The target is a pyridoxamine 5'-phosphate oxidase family protein from a Chloroflexota bacterium.

Target sequence: MIDWTEELLTQIEAFSRVALSYPGIDGYPVVLPLPLAFDRDKRCFTLPIPHQRPVPASMEQVSLTLLRYDEQMKGERYLLLYGHMTETGKDWTFTPSHVVLRQWRRRA

Starting nanobody, numbered sequentially: QVQLQESGGGLVQAGGSLRLSCAASERISSMILVGWFRQAPGREREFLAQIFGVESGTYYAESVKDRTTISRDNAKNTVYLEMNNLNADDTGIYFCAALAVPPRRPPEPPDYWGQGTQVTVSS

Structure prediction before any mutation:
């Protein structure tokens, strides 16, 4: 599903901040800003989610948006990952299944 | 579906200031990013500034960072752009845009854009 090239791995590691998004019980999406914590060997992300997080309605419909803080991504590009999350001990793990490099677009 | 509406444009004197508003139909705190762009006739769209929906993080284009402020008021579902010391090169249509939480499972989730508001700087 994902082609885990060295180029992609290096791209991911160039970001510093992520936004985790999952469906909330109340029908609204929950968005949590988190630090980037990518495990290159396991191809997954550690999610240090606050203890009092809103309850997710689904763990299978999760997205992680990697946000730009470098010269190559000066406000126009971001990396969007779709996947699922699982509880691993005291933390959560996000496992991506699909990746999109995105750029702000004009209205369609 | 997110709807965005800009306001606050119009005619401004050179050396003056603008304060634009972007009203969103959804909670700003359910958005990943909100950004401001502008476009002069015959030119490409120019990024100006962006703000996170849930925290205070901001990022500005180098060309305008010394005179521009982006901010938000989550209670009013509104993001603001203030720009000072305007000159004729600041004339154009100003757009807000949002990166909302992506819909489930399309490969390319849409960005949402406002209709734009005209700013004209006179001498």
């Amino acid at each position: 599903m994902i082609d885990w090239t060295e180029e992609l791995l290096t791209q991911i590691e160039a970001f510093s901040r992520v936004a985790l998004s999952y469906p909330g019980i109340d029908g609204y999406p929950v968005v949590l800003p988190l630090p980037l914590a990518f495990d290159r060997d396991k191809r997954c992300f550690t999610l240090p989610i606050p203890h009092q997080r809103p309850v997710p309605a689904s763990m299978e419909q999760v997205s992680l948006t990697l946000l730009r803080y470098d010269e190559q991504m000066k406000g126009e590009r971001y990396l969007l990952l779709y996947g699922h999350m699982t509880e691993t001990g005291k933390d959560w793990t996000f496992t991506p299944s699909h990746v999109v490099l995105r750029q702000w677009r004009r209205r369609a | 579906q997110v709807q965005l509406q800009e306001s606050g444009g119009g005619l401004v004197q050179a050396g003056g200031s603008l304060r634009l508003s972007c009203a969103a139909s959804e909670r700003i705190s359910s958005m990943i990013l909100v950004g401001w762009f502008r476009q002069a006739p015959g030119r490409e769209r120019e990024f100006l500034a962006q703000i996170f929906g849930v925290e205070s993080g901001t990022y500005y284009a180098e060309s305008v960072k010394d005179r521009t402020t982006i901010s938000r008021d989550n209670a009013k579902n509104t993001v603001y752009l203030e720009m000072n010391n305007l000159n004729a090169d600041d004339t154009g249509i100003y757009f807000c845009a949002a990166l909302a939480v992506p819909p489930r499972r399309p490969p390319e989730p849409p960005d949402y854009w406002g209709q734009g508001t005209q700013v004209t700087v006179s001498s």

All structures and binding outcomes here are computational predictions, and none has been measured.

## Variant 1

Q: What do the nanobody mutations L33I and R105H do? In the starting template, L33 in CDR1 rests against target L67 and W104, while R105 in CDR3 has no steady partner.

A: By the model, binding is about as likely as before, so the template stays. I33 keeps both contacts, as suits a similar hydrophobic side chain, and H105 meets target Y82.

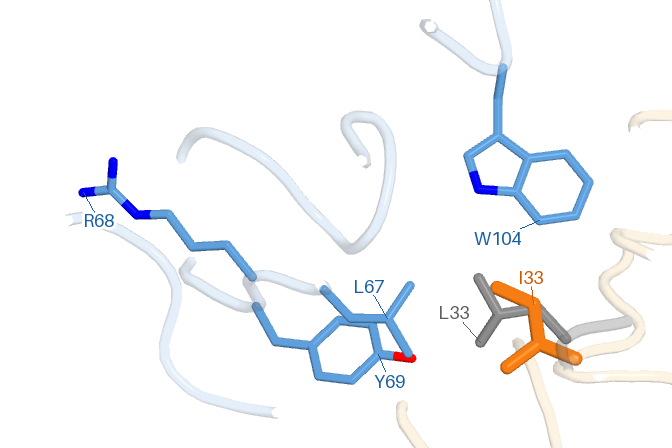
L33I near target L67, Y69 and W104, with the old side chain gray, the new one orange and target residues blue. These views use one predicted model apiece and draw its polar contacts as dashes; a bond that most other predictions lack is treated as absent in the text.

## Variant 2

Q: How do E55G and P110D fare? E55 in CDR2 forms a salt bridge with target R17 and touches target P33; P110 in CDR3 grazes target R102.

A: This variant is far more likely to bind, by the model, and becomes the template. G55 has no steady contact, but D110 forms a salt bridge with target R102. That charge pair may be worth more than the lost one, though neither mutation is tested alone.

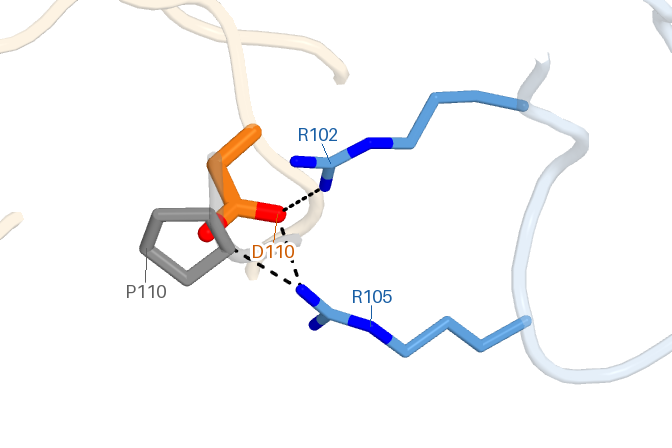
P110D beside target R102 and R105.

## Variant 3

Q: What about V101F, P106R and D111L in CDR3? V101 lies against target S21, P29 and V31, P106 meets target Q61, and D111 hydrogen-bonds to target Y78.

A: The model finds binding far less likely. F101 and R106 keep the same partners, while L111 trades the hydrogen bond for contact with target W104. Losing that polar group, or adding bulk at 101, may be responsible.

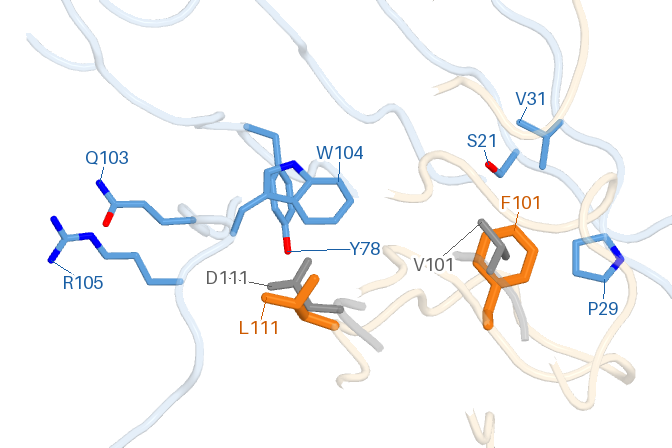
V101F and D111L with target S21, P29, V31, Y78 and W104.

## Variant 4

Q: What follows from I32Y, G35A and Y59W? In CDR1, I32 sits on target A19, T65 and L67, and G35 skims target W104; Y59 in CDR2 leans on target Y69.

A: Predicted binding becomes much less likely. Y32 hydrogen-bonds to target T65 and swaps target L67 for V31, A35 has no steady partner, and W59 moves to target R17 and R68. The larger rings may fit poorly despite the added bond.

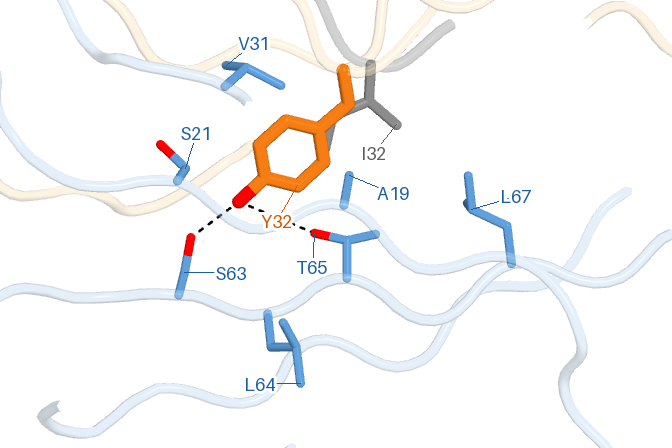
I32Y among target A19, V31, T65 and L67.

## Variant 5

Q: What happens with P102G and P107L in CDR3? P102 brushes target P29. P107 nestles against target S21, Y22, P23 and Q61, its backbone hydrogen-bonded to target S63.

A: The variant is less likely to bind, by the model. G102 still brushes target P29, but L107 reaches only target Q61 and V62 and loses the bond. Removing two rigid prolines probably loosens the loop.

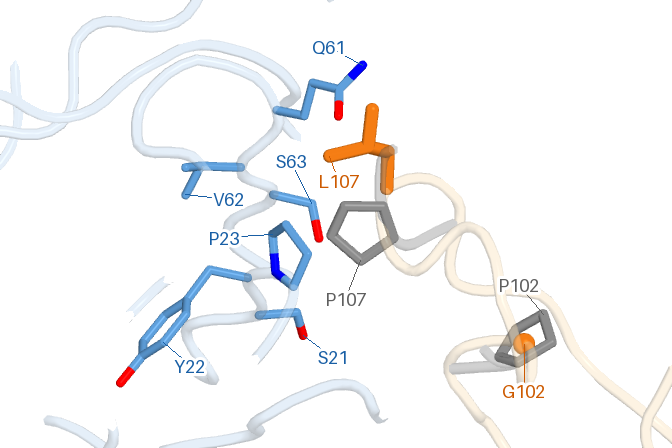
P107L and P102G, with target S21, P23, Q61 and S63.

## Variant 6

Q: How does the template take L33A, L99Q and P109W? L33 contacts target L67, E76 and W104. In CDR3, L99 contacts target Y78 and W104, and P109 target L80.

A: Binding is far less likely in the model, which cannot place the nanobody reliably. Both leucines border target W104, so shrinking one and making the other polar may erode a hydrophobic patch; tryptophan may also crowd 109.

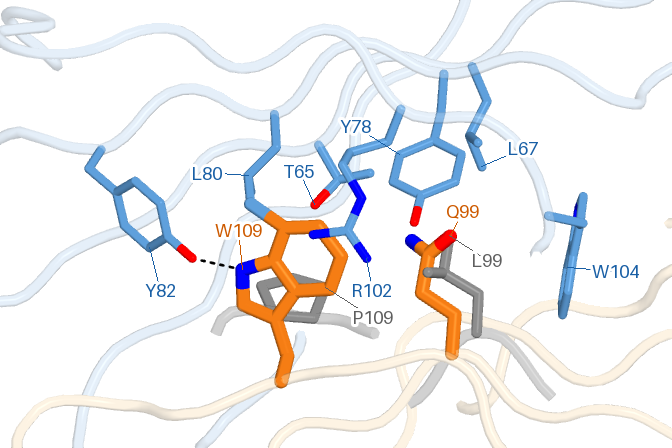
P109W and L99Q near target Y78, L80 and W104.

## Variant 7

Q: What is the effect of Q50Y and S56K in CDR2? Q50 hydrogen-bonds to target E76, and S56 lightly touches target R17.

A: The modelled chance of binding falls sharply, with no dependable arrangement to inspect. Tyrosine may not fit where glutamine bonds, and lysine could repel target R17.

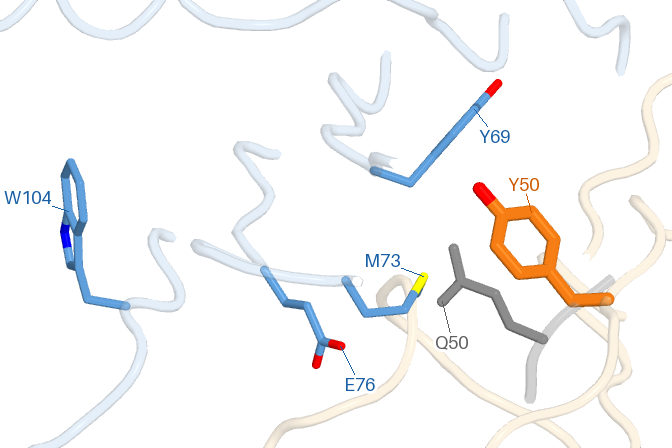
Q50Y beside target Y69, E76 and W104.

## Variant 8

Q: Where do R27D, P102S and R105D lead? R27 in CDR1 pairs with the charge of target D26 and lies on target Y28. P102 grazes target P29, and nanobody R105 meets target P23 and Q61.

A: By the model, this nanobody is far less likely to bind, and its placement is uncertain. Aspartate at 27 would turn attraction to target D26 into repulsion, one plausible cause.

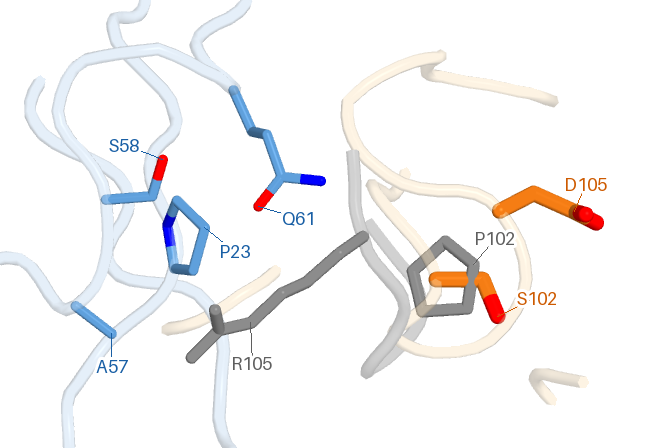
R105D and P102S laid onto the template's pose, near target P23 and Q61.

## Variant 9

Q: What do V54I and P103D change? V54 in CDR2 rests on target P33; P103 in CDR3 skims target G27 and P29.

A: Binding is predicted to be far less likely. No trustworthy complex emerges, so contacts cannot explain it, though losing proline's stiffness could matter.

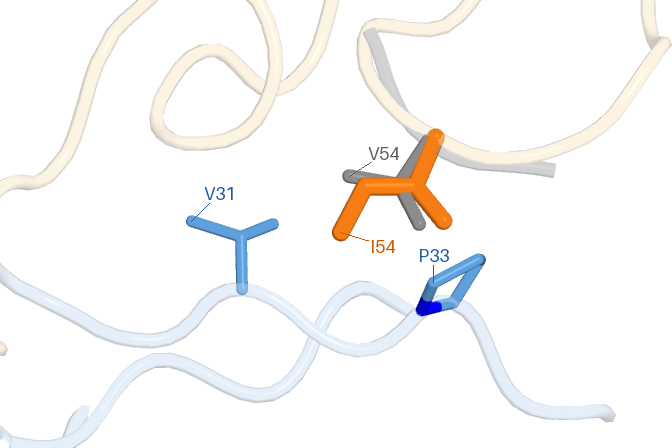
V54I laid onto the template's pose, by target V31 and P33.

## Variant 10

Q: How about R27F, S29M and M31F in CDR1? R27 engages target D26 and Y28, while S29 and M31 just reach target V31.

A: The model rates this variant much less likely to bind and settles on no clear pose. Phenylalanine cannot keep the salt bridge to target D26, and three large hydrophobic groups may suit this loop poorly.

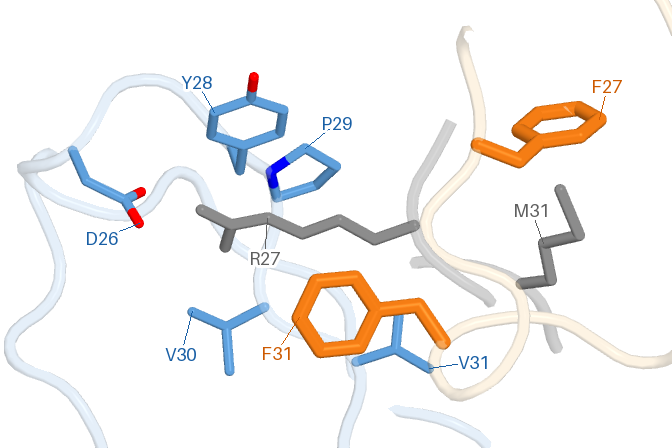
M31F and R27F laid onto the template's pose, near target D26, Y28 and V31.

## Variant 11

Q: What comes of I32T, G57R and P106N? I32 covers target A19, T65 and L67, G57 in CDR2 grazes target R17, and P106 touches target Q61.

A: Modelled binding is less likely. The nanobody shifts: T32 only brushes target A19 and V31, R57 skims target P33 and L34, and N106 has no steady partner. Threonine may be too small and polar for this site.

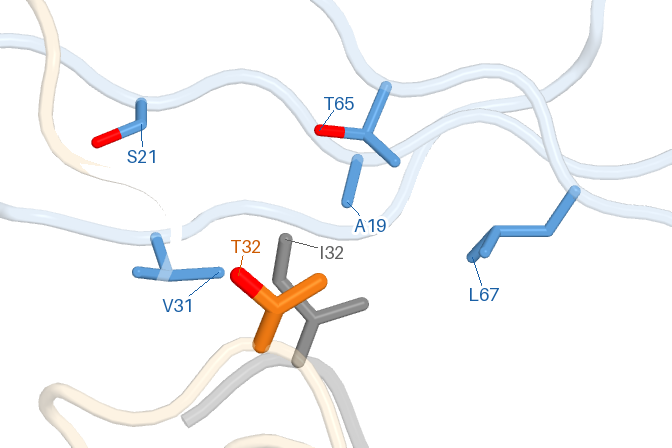
I32T with target A19, V31, T65 and L67.

## Variant 12

Q: And I32L, P102D and D110Y? I32 sits on target A19, T65 and L67, P102 brushes target P29, and D110 pairs with target R102.

A: These leave the nanobody far less likely to bind, by the model. In a shifted pose, L32 keeps target A19 and T65, D102 grazes target Y82, and Y110 finds no lasting contact. The lost salt bridge is a likely contributor.

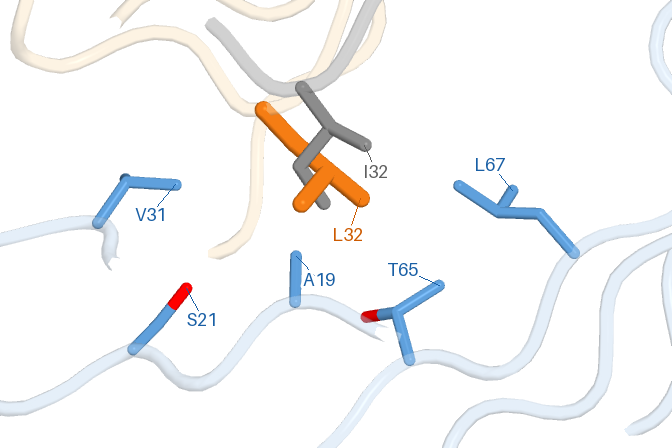
I32L against target A19, T65 and L67.

## Variant 13

Q: What do S29F, V54G and P107F bring? S29 skims target V31, V54 meets target P33, and P107 lies along target S21 to P23 and Q61 while bonding to target S63.

A: The predicted likelihood of binding drops steeply. All three new residues make only glancing contact, and the bond to target S63 disappears. Phenylalanine probably cannot reproduce proline's compact fit, and glycine offers no side chain.

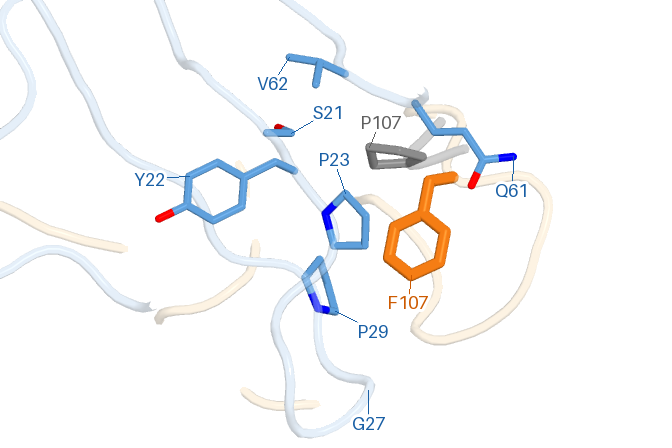
P107F near target Y22, P23 and Q61.

## Variant 14

Q: How do L33N, V54S and V101P perform? L33 touches target L67, E76 and W104, V54 target P33, and V101 target S21, P29 and V31.

A: The result is far less likely to bind in the model, with no reliable placement. Two hydrophobic side chains turn polar and proline constrains the backbone, any of which could spoil the fit.

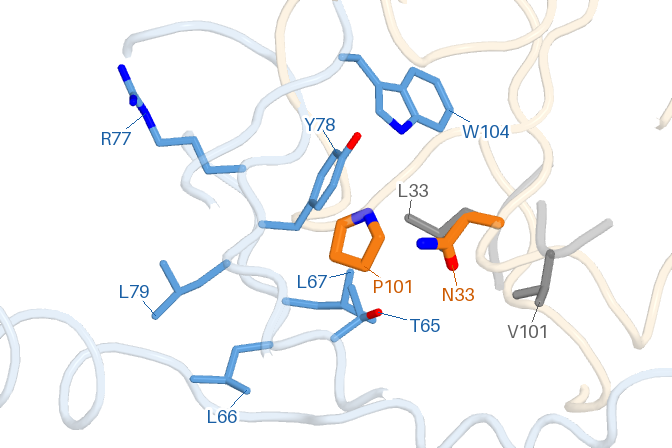
V101P and L33N laid onto the template's pose, with target L67, Y78 and W104.

## Variant 15

Q: What results from M31Y, I32F and P107L? M31 grazes target V31, I32 rests on target A19, T65 and L67, and P107 fits by target S21 to P23, Q61 and S63.

A: By the model, binding is much less likely, and the pose is unresolved. As variants 4 and 5 also suggest, a ring at 32 or leucine at 107 may fit badly.

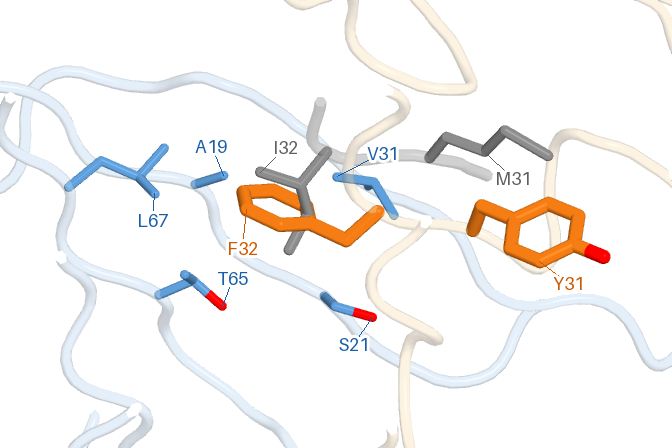
I32F and M31Y beside target A19, V31 and L67.

## Variant 16

Q: What happens with P106M, P109L and D111N? P106 contacts target Q61, P109 contacts target L80, and D111 hydrogen-bonds to target Y78.

A: The model judges this variant less likely to bind. M106 moves to target P23 and P29. L109 keeps target L80 and adds backbone hydrogen bonds to target Y82 and R102. N111 keeps its bond, touches target W104 and bonds to target R105's backbone. These gains do not explain the decline; losing proline at 106 or charge at 111 might.

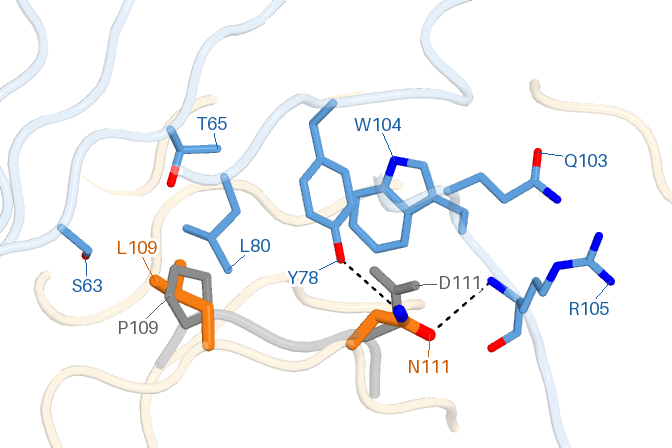
D111N and P109L with target Y78, L80, W104 and R105.

## Variant 17

Q: What about P106G, P107G and D110T? Both prolines touch target Q61, P107 also engages target S21 to P23 and S63, and D110 pairs with target R102.

A: Binding becomes less likely, by the model. G106 and T110 lack steady partners, and G107 merely brushes target Y82. A floppier loop and the missing salt bridge are plausible causes.

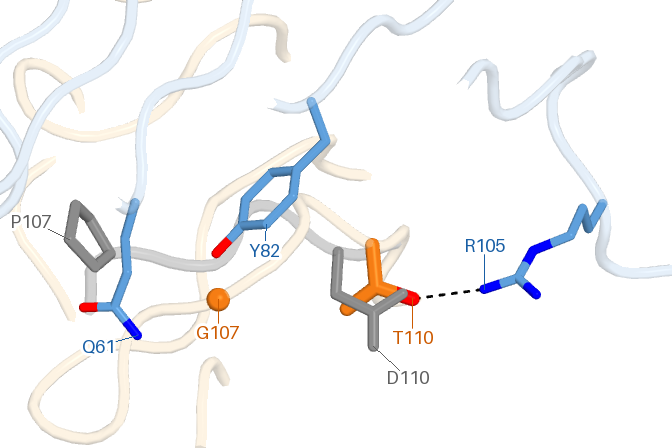
P107G and D110T near target Q61, Y82 and R105, with the template laid onto the new pose.

## Variant 18

Q: How do E26Q, S29D and P109V fare? In CDR1, E26 grazes target Y28 and S29 target V31; P109 rests on target L80.

A: This variant is more likely to bind, by the model, and becomes the template. Q26 settles against target Y28, while D29 remains peripheral. V109 keeps target L80 and gains backbone hydrogen bonds to target Y82 and R102. Valine favors strand geometry and has the backbone NH that proline lacks. However, L109 makes the same bonds in the unsuccessful variant 16, so they do not guarantee a gain. Removing the charge at 26 may also help.

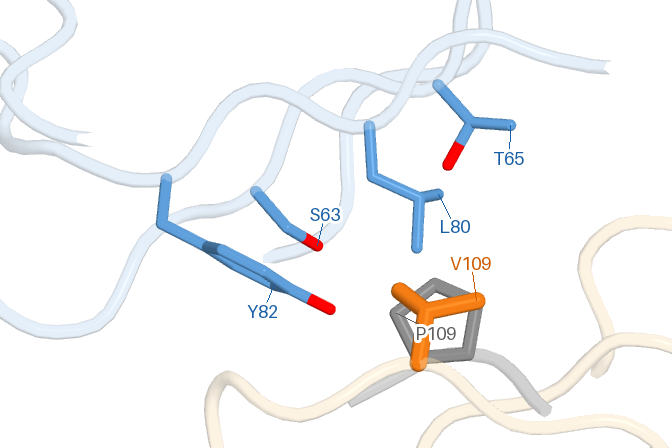
P109V beside target L80 and Y82.

## The resulting design

Variant 18 is the best overall, carrying E26Q, S29D, E55G, P109V and P110D. By the model it is far more likely to bind than the start, with moderate confidence in its interface.

Final sequence: QVQLQESGGGLVQAGGSLRLSCAASQRIDSMILVGWFRQAPGREREFLAQIFGVGSGTYYAESVKDRTTISRDNAKNTVYLEMNNLNADDTGIYFCAALAVPPRRPPEVDDYWGQGTQVTVSS

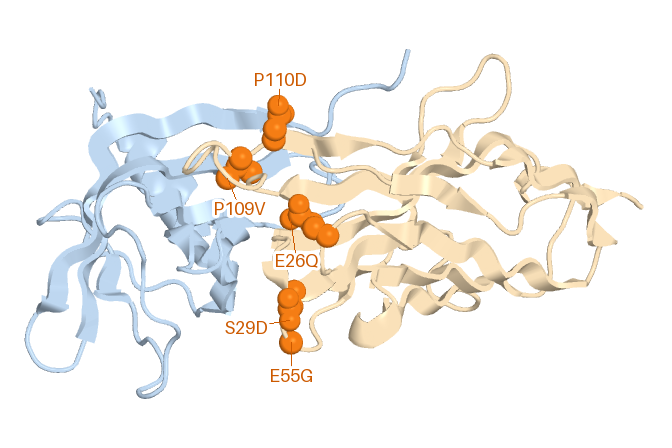
The final complex, with the target pale blue, the nanobody pale orange and side chains that differ from the start as orange spheres.

## What the target wants

The predictions favor a CDR3 with prolines at 106 and 107 near target Q61, valine at 109 with its backbone bonded to target Y82 and R102, and aspartates at 110 and 111 facing target R102. They also favor hydrophobic cover for target W104, supplied by nanobody L33 and L99 and framework F37 and W113. In CDR1, they support keeping isoleucine at 32 and arginine at 27, opposite target D26. The salt bridge from nanobody position 55 appears dispensable.

The predictions disfavor variants that put rings at 32, make 33, 54 or 99 polar, remove the charges at 27, 110 or 111, or replace the prolines at 102, 103, 106 or 107. Because every variant combines mutations, each of these preferences is an inference.